What makes a binder better against a helix-turn-helix regulator?

What part of the target does this binder cover? It lies across a face built from helices and the loops beside them, with a greasy middle and a largely basic rim. The target is a helix-turn-helix transcriptional regulator from Lactobacillales, a member of a family that typically binds DNA. The binder is a small protein of 81 residues. Every structure and outcome here is computed, not measured in a laboratory, so whether any of these designs really binds is unknown.

The target sequence is MKSVYSENIGKIMYQKGMTQESLAKQSGLTRQTVNKVLGLGRKNIEDMSLETAISISRALDYNFPDLFSRNFDPNKASIYKEDNYLIIFTGNVKRIIKGKKQKLLSTSPGIQESTISDILNENITNPKISSLVSIANSIEKDLSILFTRGGHEDDI
The starting binder sequence is MSEELEEMRRDLEEAVENLREEAPHPDPGIPRRLDDAAARFRDLYRRVEETGDEELEAEAGAAYYEFFEIAWEYVFVRRNQ

A model of the two together, with the target as the first chain:
């Protein structure tokens, strides 16, 4: 499985005996959207929007940042907490890159500097997960950390 | 032909390639169902190309999602049993 998020969603669905149709209904998404989120051999599964990913996390009642963790265990209780995950992400990124300018971020493959700036200035309020992945990779941090309050630890 | 159907074709062909690289499935019926579903989609896609028929385009879309329902069984049911 290429995406940690997609793998974790699939594990939860399997554990709960949940169908794609049931998840779609609970999350307010189409069956087609849920199917694409699961990847299932597709190449570009990180094209989903942040709001789509949050909606699925809320429907499954799992802590949103944890769904991006390779150590995720669906058998351990970790309930969904409503929060502004974009603001948490941008706050963490800004603190991590303090003094390093956005130039470091613009050298990341797959994302334009103008898109990075728009995300960090909150001009884009529902970015693609792939854009957030690109930013996370450029600063060598996991998305699970960047979606967590205080994830900027060691903001050097 | 719609851009959505062309994207579906690309998704399906990428998935066929990627899923072939998986270890052999312990239930040989599932790989057969997957191949059959892919063939059905390809046939419907070709017929939409030839006719532009909107009802066939809807059937091709349904076949696309049927393929990925079987892919779900291939990837997750096998891996979690």

How does the starting design hold on? Two of its helices do the work. On helix 1, the binder's D11 forms a salt bridge with the target's R42, E14 hydrogen-bonds to the backbone of K43, and A15 and N18 sit against G41. On helix 3, W72 lies over the target's G10, M13, L38 and L40, flanked by F68, V75 and F76, while E69 pairs with R31 and Y64 hydrogen-bonds to R42. This design is the first reference, and every mutation below is in the binder.

Consider F68I+F76A+V77L, all on helix 3. Do they raise, lower or preserve binding to the target? They lower it, by a large predicted margin, and the reference stays. In the reference, F68 covers the target's L40 and R42, F76 covers E7, G10 and L40, and V77 only grazes Y14. The variant has no reliable modelled placement, so its new contacts cannot be read. Losing two aromatic rings from a greasy surface is a likely reason, though the three mutations are not separated.

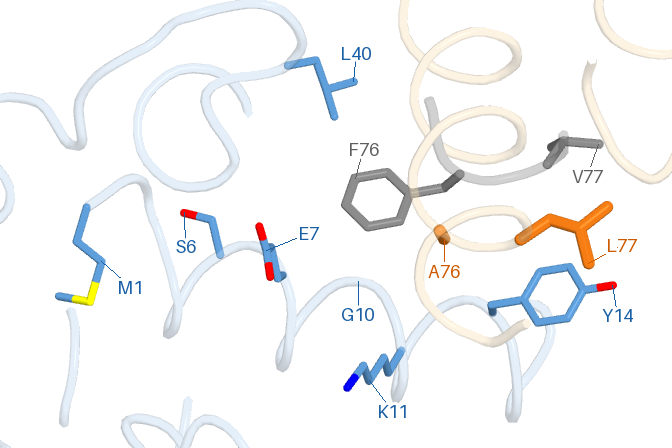
The binder mutations F76A and V77L near the target's E7, G10, Y14 and L40, with old side chains in gray, new ones in orange and target residues in blue. The close-ups each come from a single predicted structure, whose polar contacts are dashed; some don't hold up in repeat predictions, and the text doesn't count them.

Does E14A+Y64T reduce the binder's affinity for the target? Yes, predicted affinity decreases, and the reference is kept. E14 on helix 1 gives up its hydrogen bond to the backbone of the target's K43, and A14 rests on R42 instead. On helix 3, T64 no longer holds R42. The binder's E7 gains a salt bridge with K36, which does not make up the difference. Both mutations remove polar groups that were engaging the basic rim, which may be why.

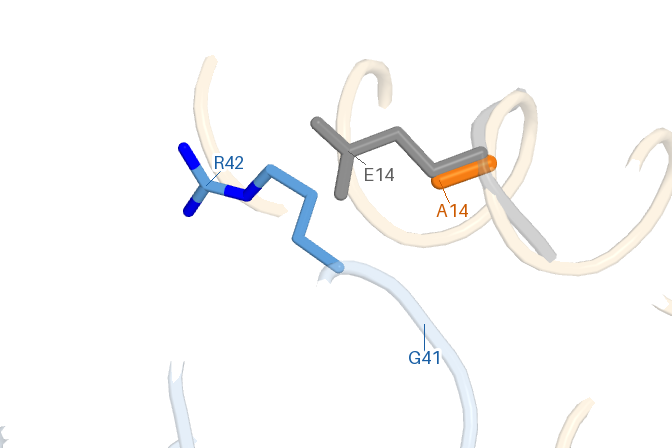
The binder mutation E14A beside the target's G41 and R42, with the old binder laid onto the new pose.

Determine whether binding rises after N18S+Y65F+W72F. Yes, it is predicted to rise, and this variant becomes the reference. S18 on helix 1 keeps the hydrogen bond to the backbone of the target's G41. On helix 3, F65 sits on R31 and Q32 where Y65 touched Q32 and N35, and F72 keeps all of W72's neighbors while adding Y14. E69 loses its salt bridge with R31, yet Y64 gains a hydrogen bond to N35. A smaller ring at 72 may settle better among these side chains, but the gain belongs to the three together.

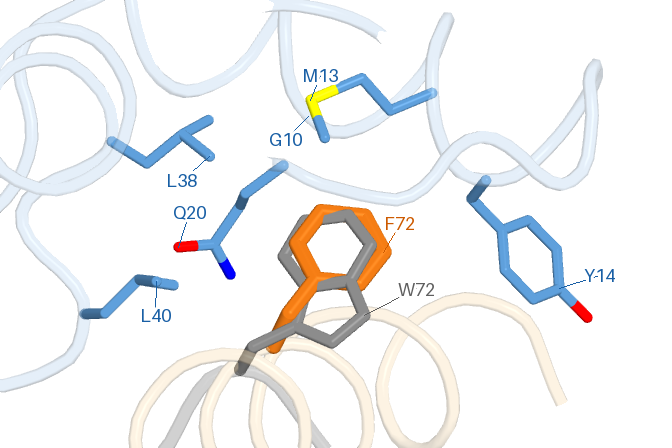
The binder mutation W72F among the target's G10, M13, Y14, L38 and L40.

Tell me what Y64L+E69S+F72L does to affinity for the target. It lowers it, by a large predicted margin, so the reference stands. All three sit on helix 3. In the reference, Y64 hydrogen-bonds to the target's N35 and R42, E69 hydrogen-bonds to the backbone of Q20 and E21, and F72 fills the greasy center. No dependable pose emerges for the variant. The set removes two aromatic rings and a negative charge at once, a plausible cause that cannot be divided among them.

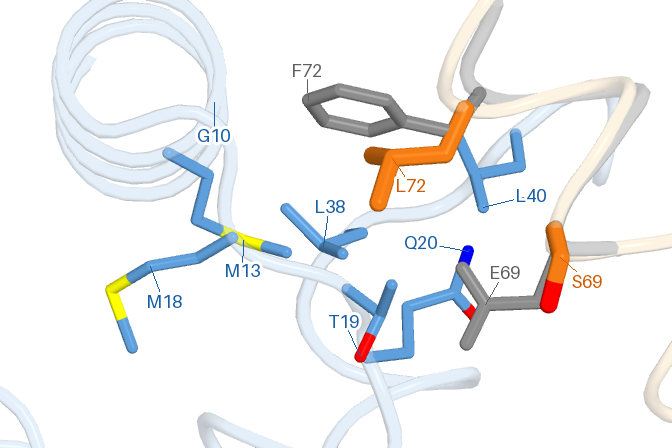
The binder mutations F72L and E69S near the target's M13, T19, Q20 and L38, with the variant laid onto the earlier design's pose.

Consider F68H+F72Y+V77L. Do they raise, lower or preserve binding? They are predicted to lower it greatly, and the reference is unchanged. F68 lies on the target's N35, L40 and R42, and its backbone hydrogen-bonds to Q20; F72 sits over G10, M13, Y14, L38 and L40; V77 touches Y14. The model gives no trustworthy placement after the change. Histidine and tyrosine both bring polarity to a mostly greasy patch, which may hurt.

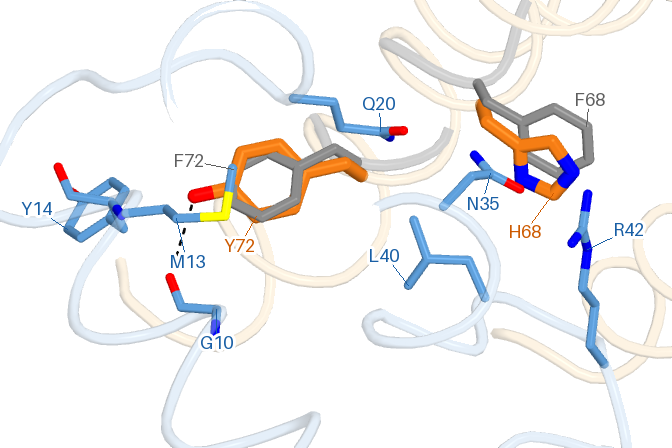
The binder mutations F72Y and F68H near the target's G10, M13, Y14, L40 and R42.

Does E7L+L19Q+E69Q+V77Y reduce affinity for the target? Yes, it seems to decrease, and the predicted loss is large, so nothing is carried forward. On helix 1, E7 pairs with the target's K36 and L19 leans on G41. On helix 3, E69 holds the backbone of Q20 and E21, and V77 meets Y14. The variant's own contacts remain unresolved. Removing two negative charges beside a basic rim is one possible reason among four simultaneous mutations.

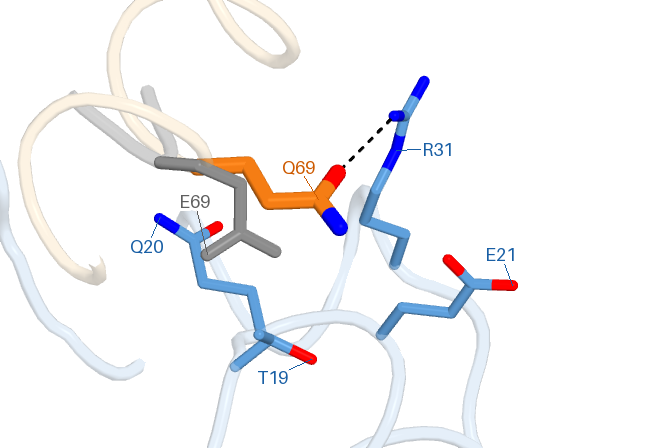
The binder mutation E69Q near the target's T19, Q20, E21 and R31.

Determine whether binding rises after M8G+F65L+E69Y+F76V. No, it is predicted to fall sharply, and the reference remains. M8 on helix 1 has only marginal contact with the target's Q32. The helix 3 residues matter more on paper: F65 covers R31 and Q32, E69 hydrogen-bonds to the backbone of Q20 and E21, and F76 lies against K2, E7, G10 and L40. With no settled pose for the variant, the loss of two aromatic rings and one acid is only a reasonable guess at the cause.

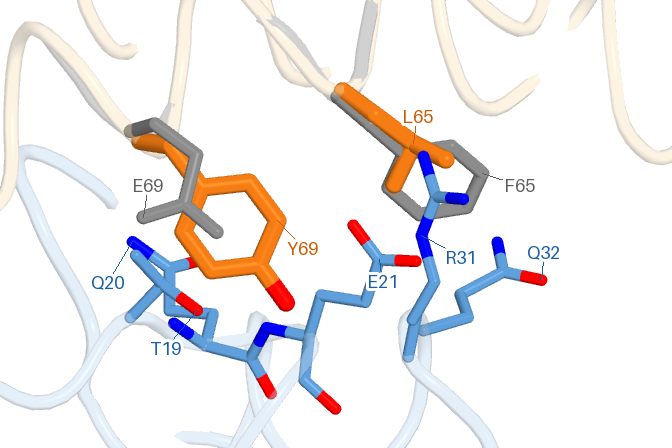
The binder mutations E69Y and F65L near the target's T19, Q20, R31 and Q32, with the variant laid onto the earlier design's pose.

Tell me what E14G+A15V+E69K does to affinity. It lowers it, with a large predicted drop, and the reference holds. Here the new contacts are visible. G14 touches nothing steadily, where E14 met the target's R42 and K43. V15 moves from G41 to L40 and R42. K69 merely brushes Q20, losing the hydrogen bonds E69 made to the backbone of Q20 and E21, and Y64 loses its bonds to N35 and R42. Two acids are gone and a positive charge has arrived near a basic rim, which probably contributes.

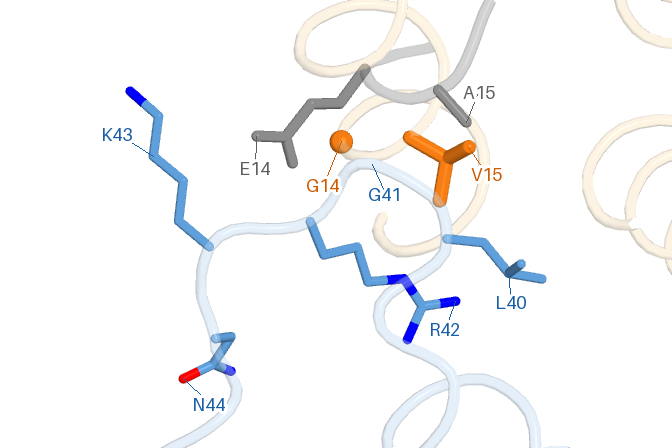
The binder mutations E14G and A15V near the target's L40, G41, R42 and K43.

Consider L19K+F72W. Do they raise, lower or preserve binding? They lower it, again by a large predicted margin, and the reference is retained. L19 on helix 1 sits on the target's G41, and F72 on helix 3 fills the space between G10, M13, Y14, L38 and L40. The variant cannot be placed with confidence. W72 was present in the starting design, so tryptophan is not impossible here; the contacts do not show which mutation does the harm.

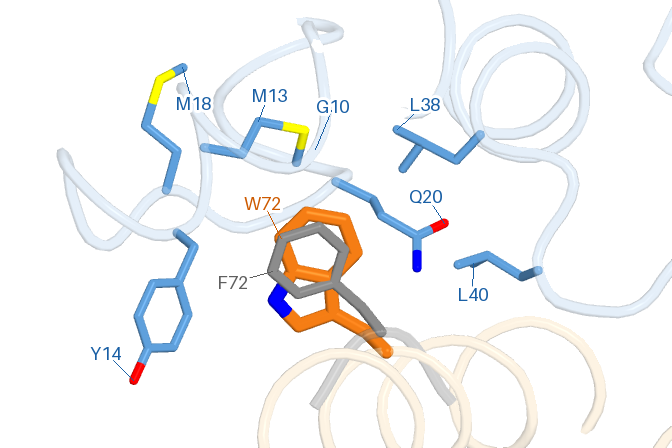
The binder mutation F72W among the target's G10, M13, Y14, L38 and L40.

Does F65D+N80R reduce the binder's affinity? No, predicted affinity seems about steady, and the reference is kept. On helix 3, D65 trades F65's cover of the target's R31 and Q32 for a salt bridge with R31. R80 loses N80's contact with Y14. Elsewhere E69 also pairs with R31, while E14 lets go of K43. New charge pairing may offset the lost contacts.

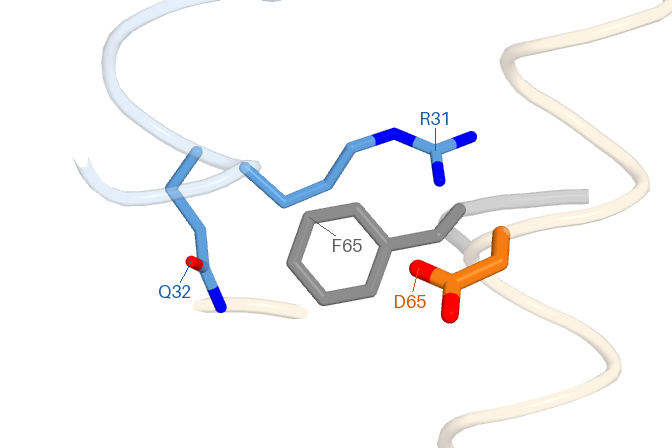
The binder mutation F65D beside the target's R31 and Q32.

Determine whether binding rises after S18V+A62D. Yes, it is predicted to rise, and this variant becomes the reference. On helix 1, V18 gives up S18's hydrogen bond to the backbone of the target's G41 but rests on both G41 and K43. On helix 3, A62 had no steady partner, whereas D62 forms a salt bridge with R31. Y64 also gains a hydrogen bond to Q32. The new pairing of opposite charges is a sensible explanation, though the two mutations were not tested apart.

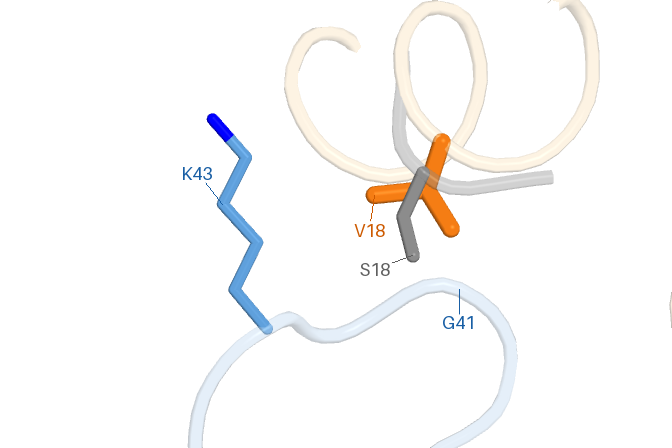
The binder mutation S18V beside the target's G41 and K43.

Tell me what M8L+F68P does to affinity for the target. It lowers it, by a large predicted margin, so the reference stays. M8 scarcely meets the target's Q32. F68, within helix 3, covers N35 and L40, and its backbone hydrogen-bonds to Q20. The variant yields no reliable pose. Proline tends to disrupt a helix, and it also removes the aromatic ring, so P68 is the likelier culprit.

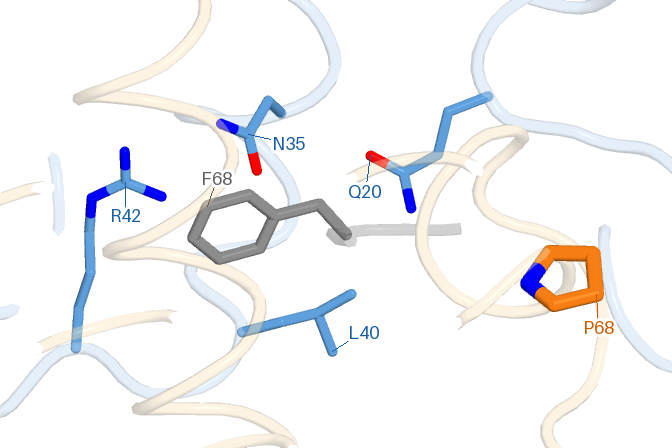
The binder mutation F68P near the target's Q20, N35, L40 and R42, with the variant laid onto the earlier design's pose.

Consider V18E+F72Y+V75L. Do they raise, lower or preserve binding? They are predicted to lower it greatly, and the reference is unchanged. E18 on helix 1 gains a salt bridge with the target's K43, but E17 loses its own. On helix 3, L75 still covers L40, as V75 did. Y72 hydrogen-bonds to the backbone of Y14 yet keeps only M13 and L40 from F72's wider set of neighbors. The reduced greasy contact at 72 is a plausible cause, not an isolated one.

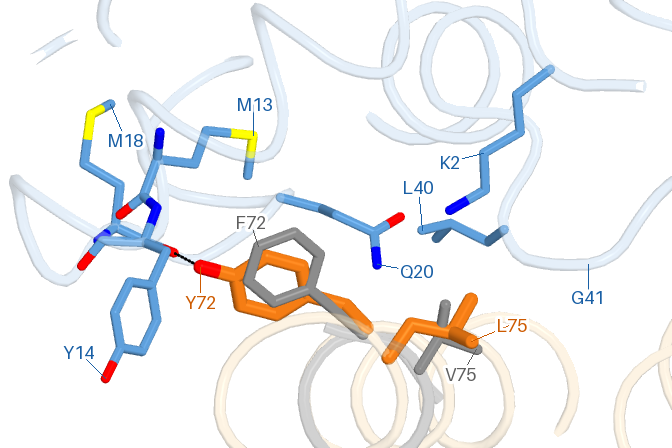
The binder mutations F72Y and V75L near the target's K2, M13, Y14 and L40.

Does Y64Q+F65L+F68N+F76D reduce affinity for the target? Yes, and the predicted decrease is large, so the reference stands. All four are on helix 3. Y64 hydrogen-bonds to the target's Q32, N35 and R42; F65 covers R31 and Q32; F68 covers N35 and L40; F76 touches G10, K11 and Y14. The model finds no firm arrangement for the replacements. Four aromatic side chains vanish together, which probably strips away much of the contact surface.

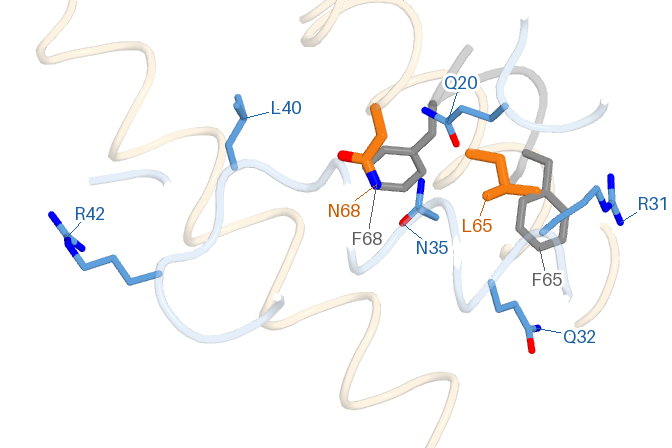
The binder mutations F68N and F65L near the target's Q20, R31, Q32, N35 and L40.

Determine whether binding rises after A15M+D62N+Y64D. No, it is predicted to fall a long way, and the reference remains. A15 on helix 1 fits against the target's G41, with a hydrogen bond between the two backbones. On helix 3, D62 pairs with R31, and Y64 hydrogen-bonds to Q32, N35 and R42. The variant's contacts are not resolved. N62 lacks the charge that R31 was meeting, and M15 is much bulkier than alanine; either could matter.

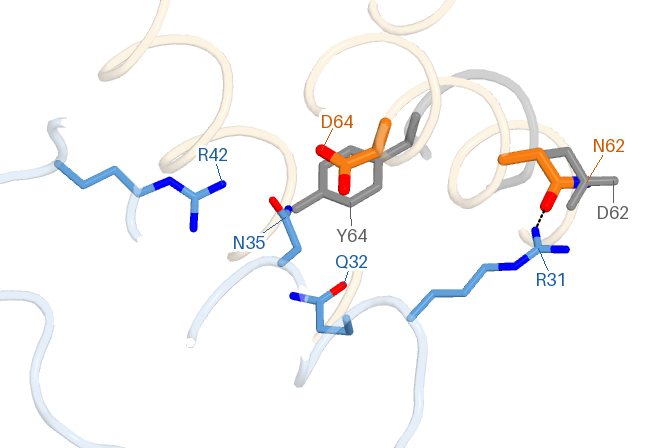
The binder mutations Y64D and D62N near the target's R31, Q32, N35 and R42.

Tell me what V18S+L19F+A58E+F68W does to affinity. It raises it, according to the prediction, and this variant becomes the reference. On helix 3, W68 keeps F68's contacts with the target's Q20, N35 and L40 and adds R42, while E58 reaches nothing steadily. On helix 1, S18 and F19 make only marginal contact, and E14 loses its hold on R42 and K43. D11 gains a salt bridge with K36 as E7 loses one. The larger aromatic surface at 68 may help, but the four mutations share the credit.

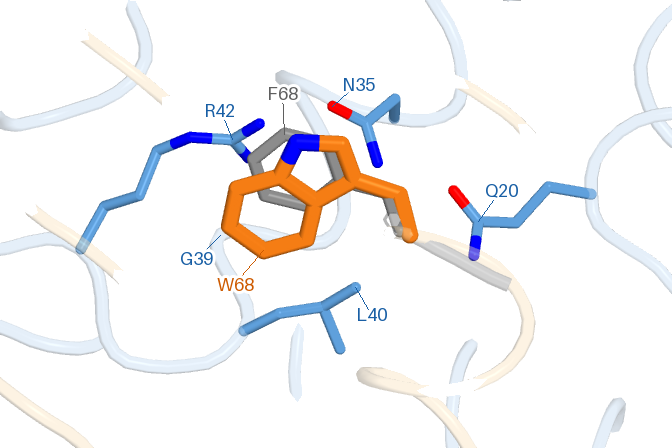
The binder mutation F68W near the target's Q20, N35, G39, L40 and R42.

Which design comes out best? It is this last one, predicted to bind far better than the starting design, with a confidently modelled interface.

The final binder sequence is MSEELEEMRRDLEEAVESFREEAPHPDPGIPRRLDDAAARFRDLYRRVEETGDEELEEEAGDAYFEFWEIAFEYVFVRRNQ

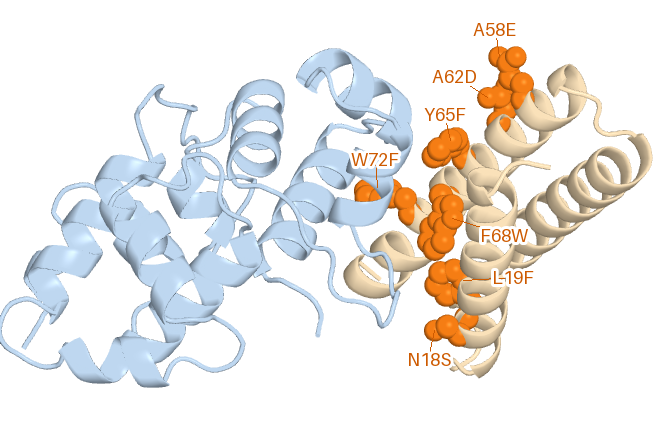
The whole final complex, with the target in pale blue, the binder in pale orange and the side chains that differ from the start shown as orange spheres.

So what does this target want from a binder? The predictions favor a helix 3 that carries most of the interface. At its center, position 72 favors phenylalanine, facing the target's G10, M13, Y14, L38 and L40; leucine, tyrosine and a return to tryptophan all appeared in variants that lost heavily, though always with other mutations. Position 68 favors a large aromatic, with tryptophan in the best design, while isoleucine, histidine, proline and asparagine all came with large losses. Phenylalanine at 76 and valine at 77 look worth keeping, since every set that replaced either one fared far worse.

What belongs around that greasy center? Acids suit the basic rim: D62 facing the target's R31, and D11 facing K36 and R42. E69, which holds the backbone of Q20 and E21, was lost only in variants that did much worse. Y64 also looks valuable, as no set that replaced it did well. Position 65 is more forgiving, because aspartate left the prediction about level, although leucine appeared only in failing sets. On helix 1, position 18 accepts serine or valine.

What should be avoided? The predictions argue against polar or shrunken side chains in the greasy center, a positive charge at 69, and proline within helix 3. Because the mutations were always tried in groups, these are well-supported leanings, not separate proofs for each position.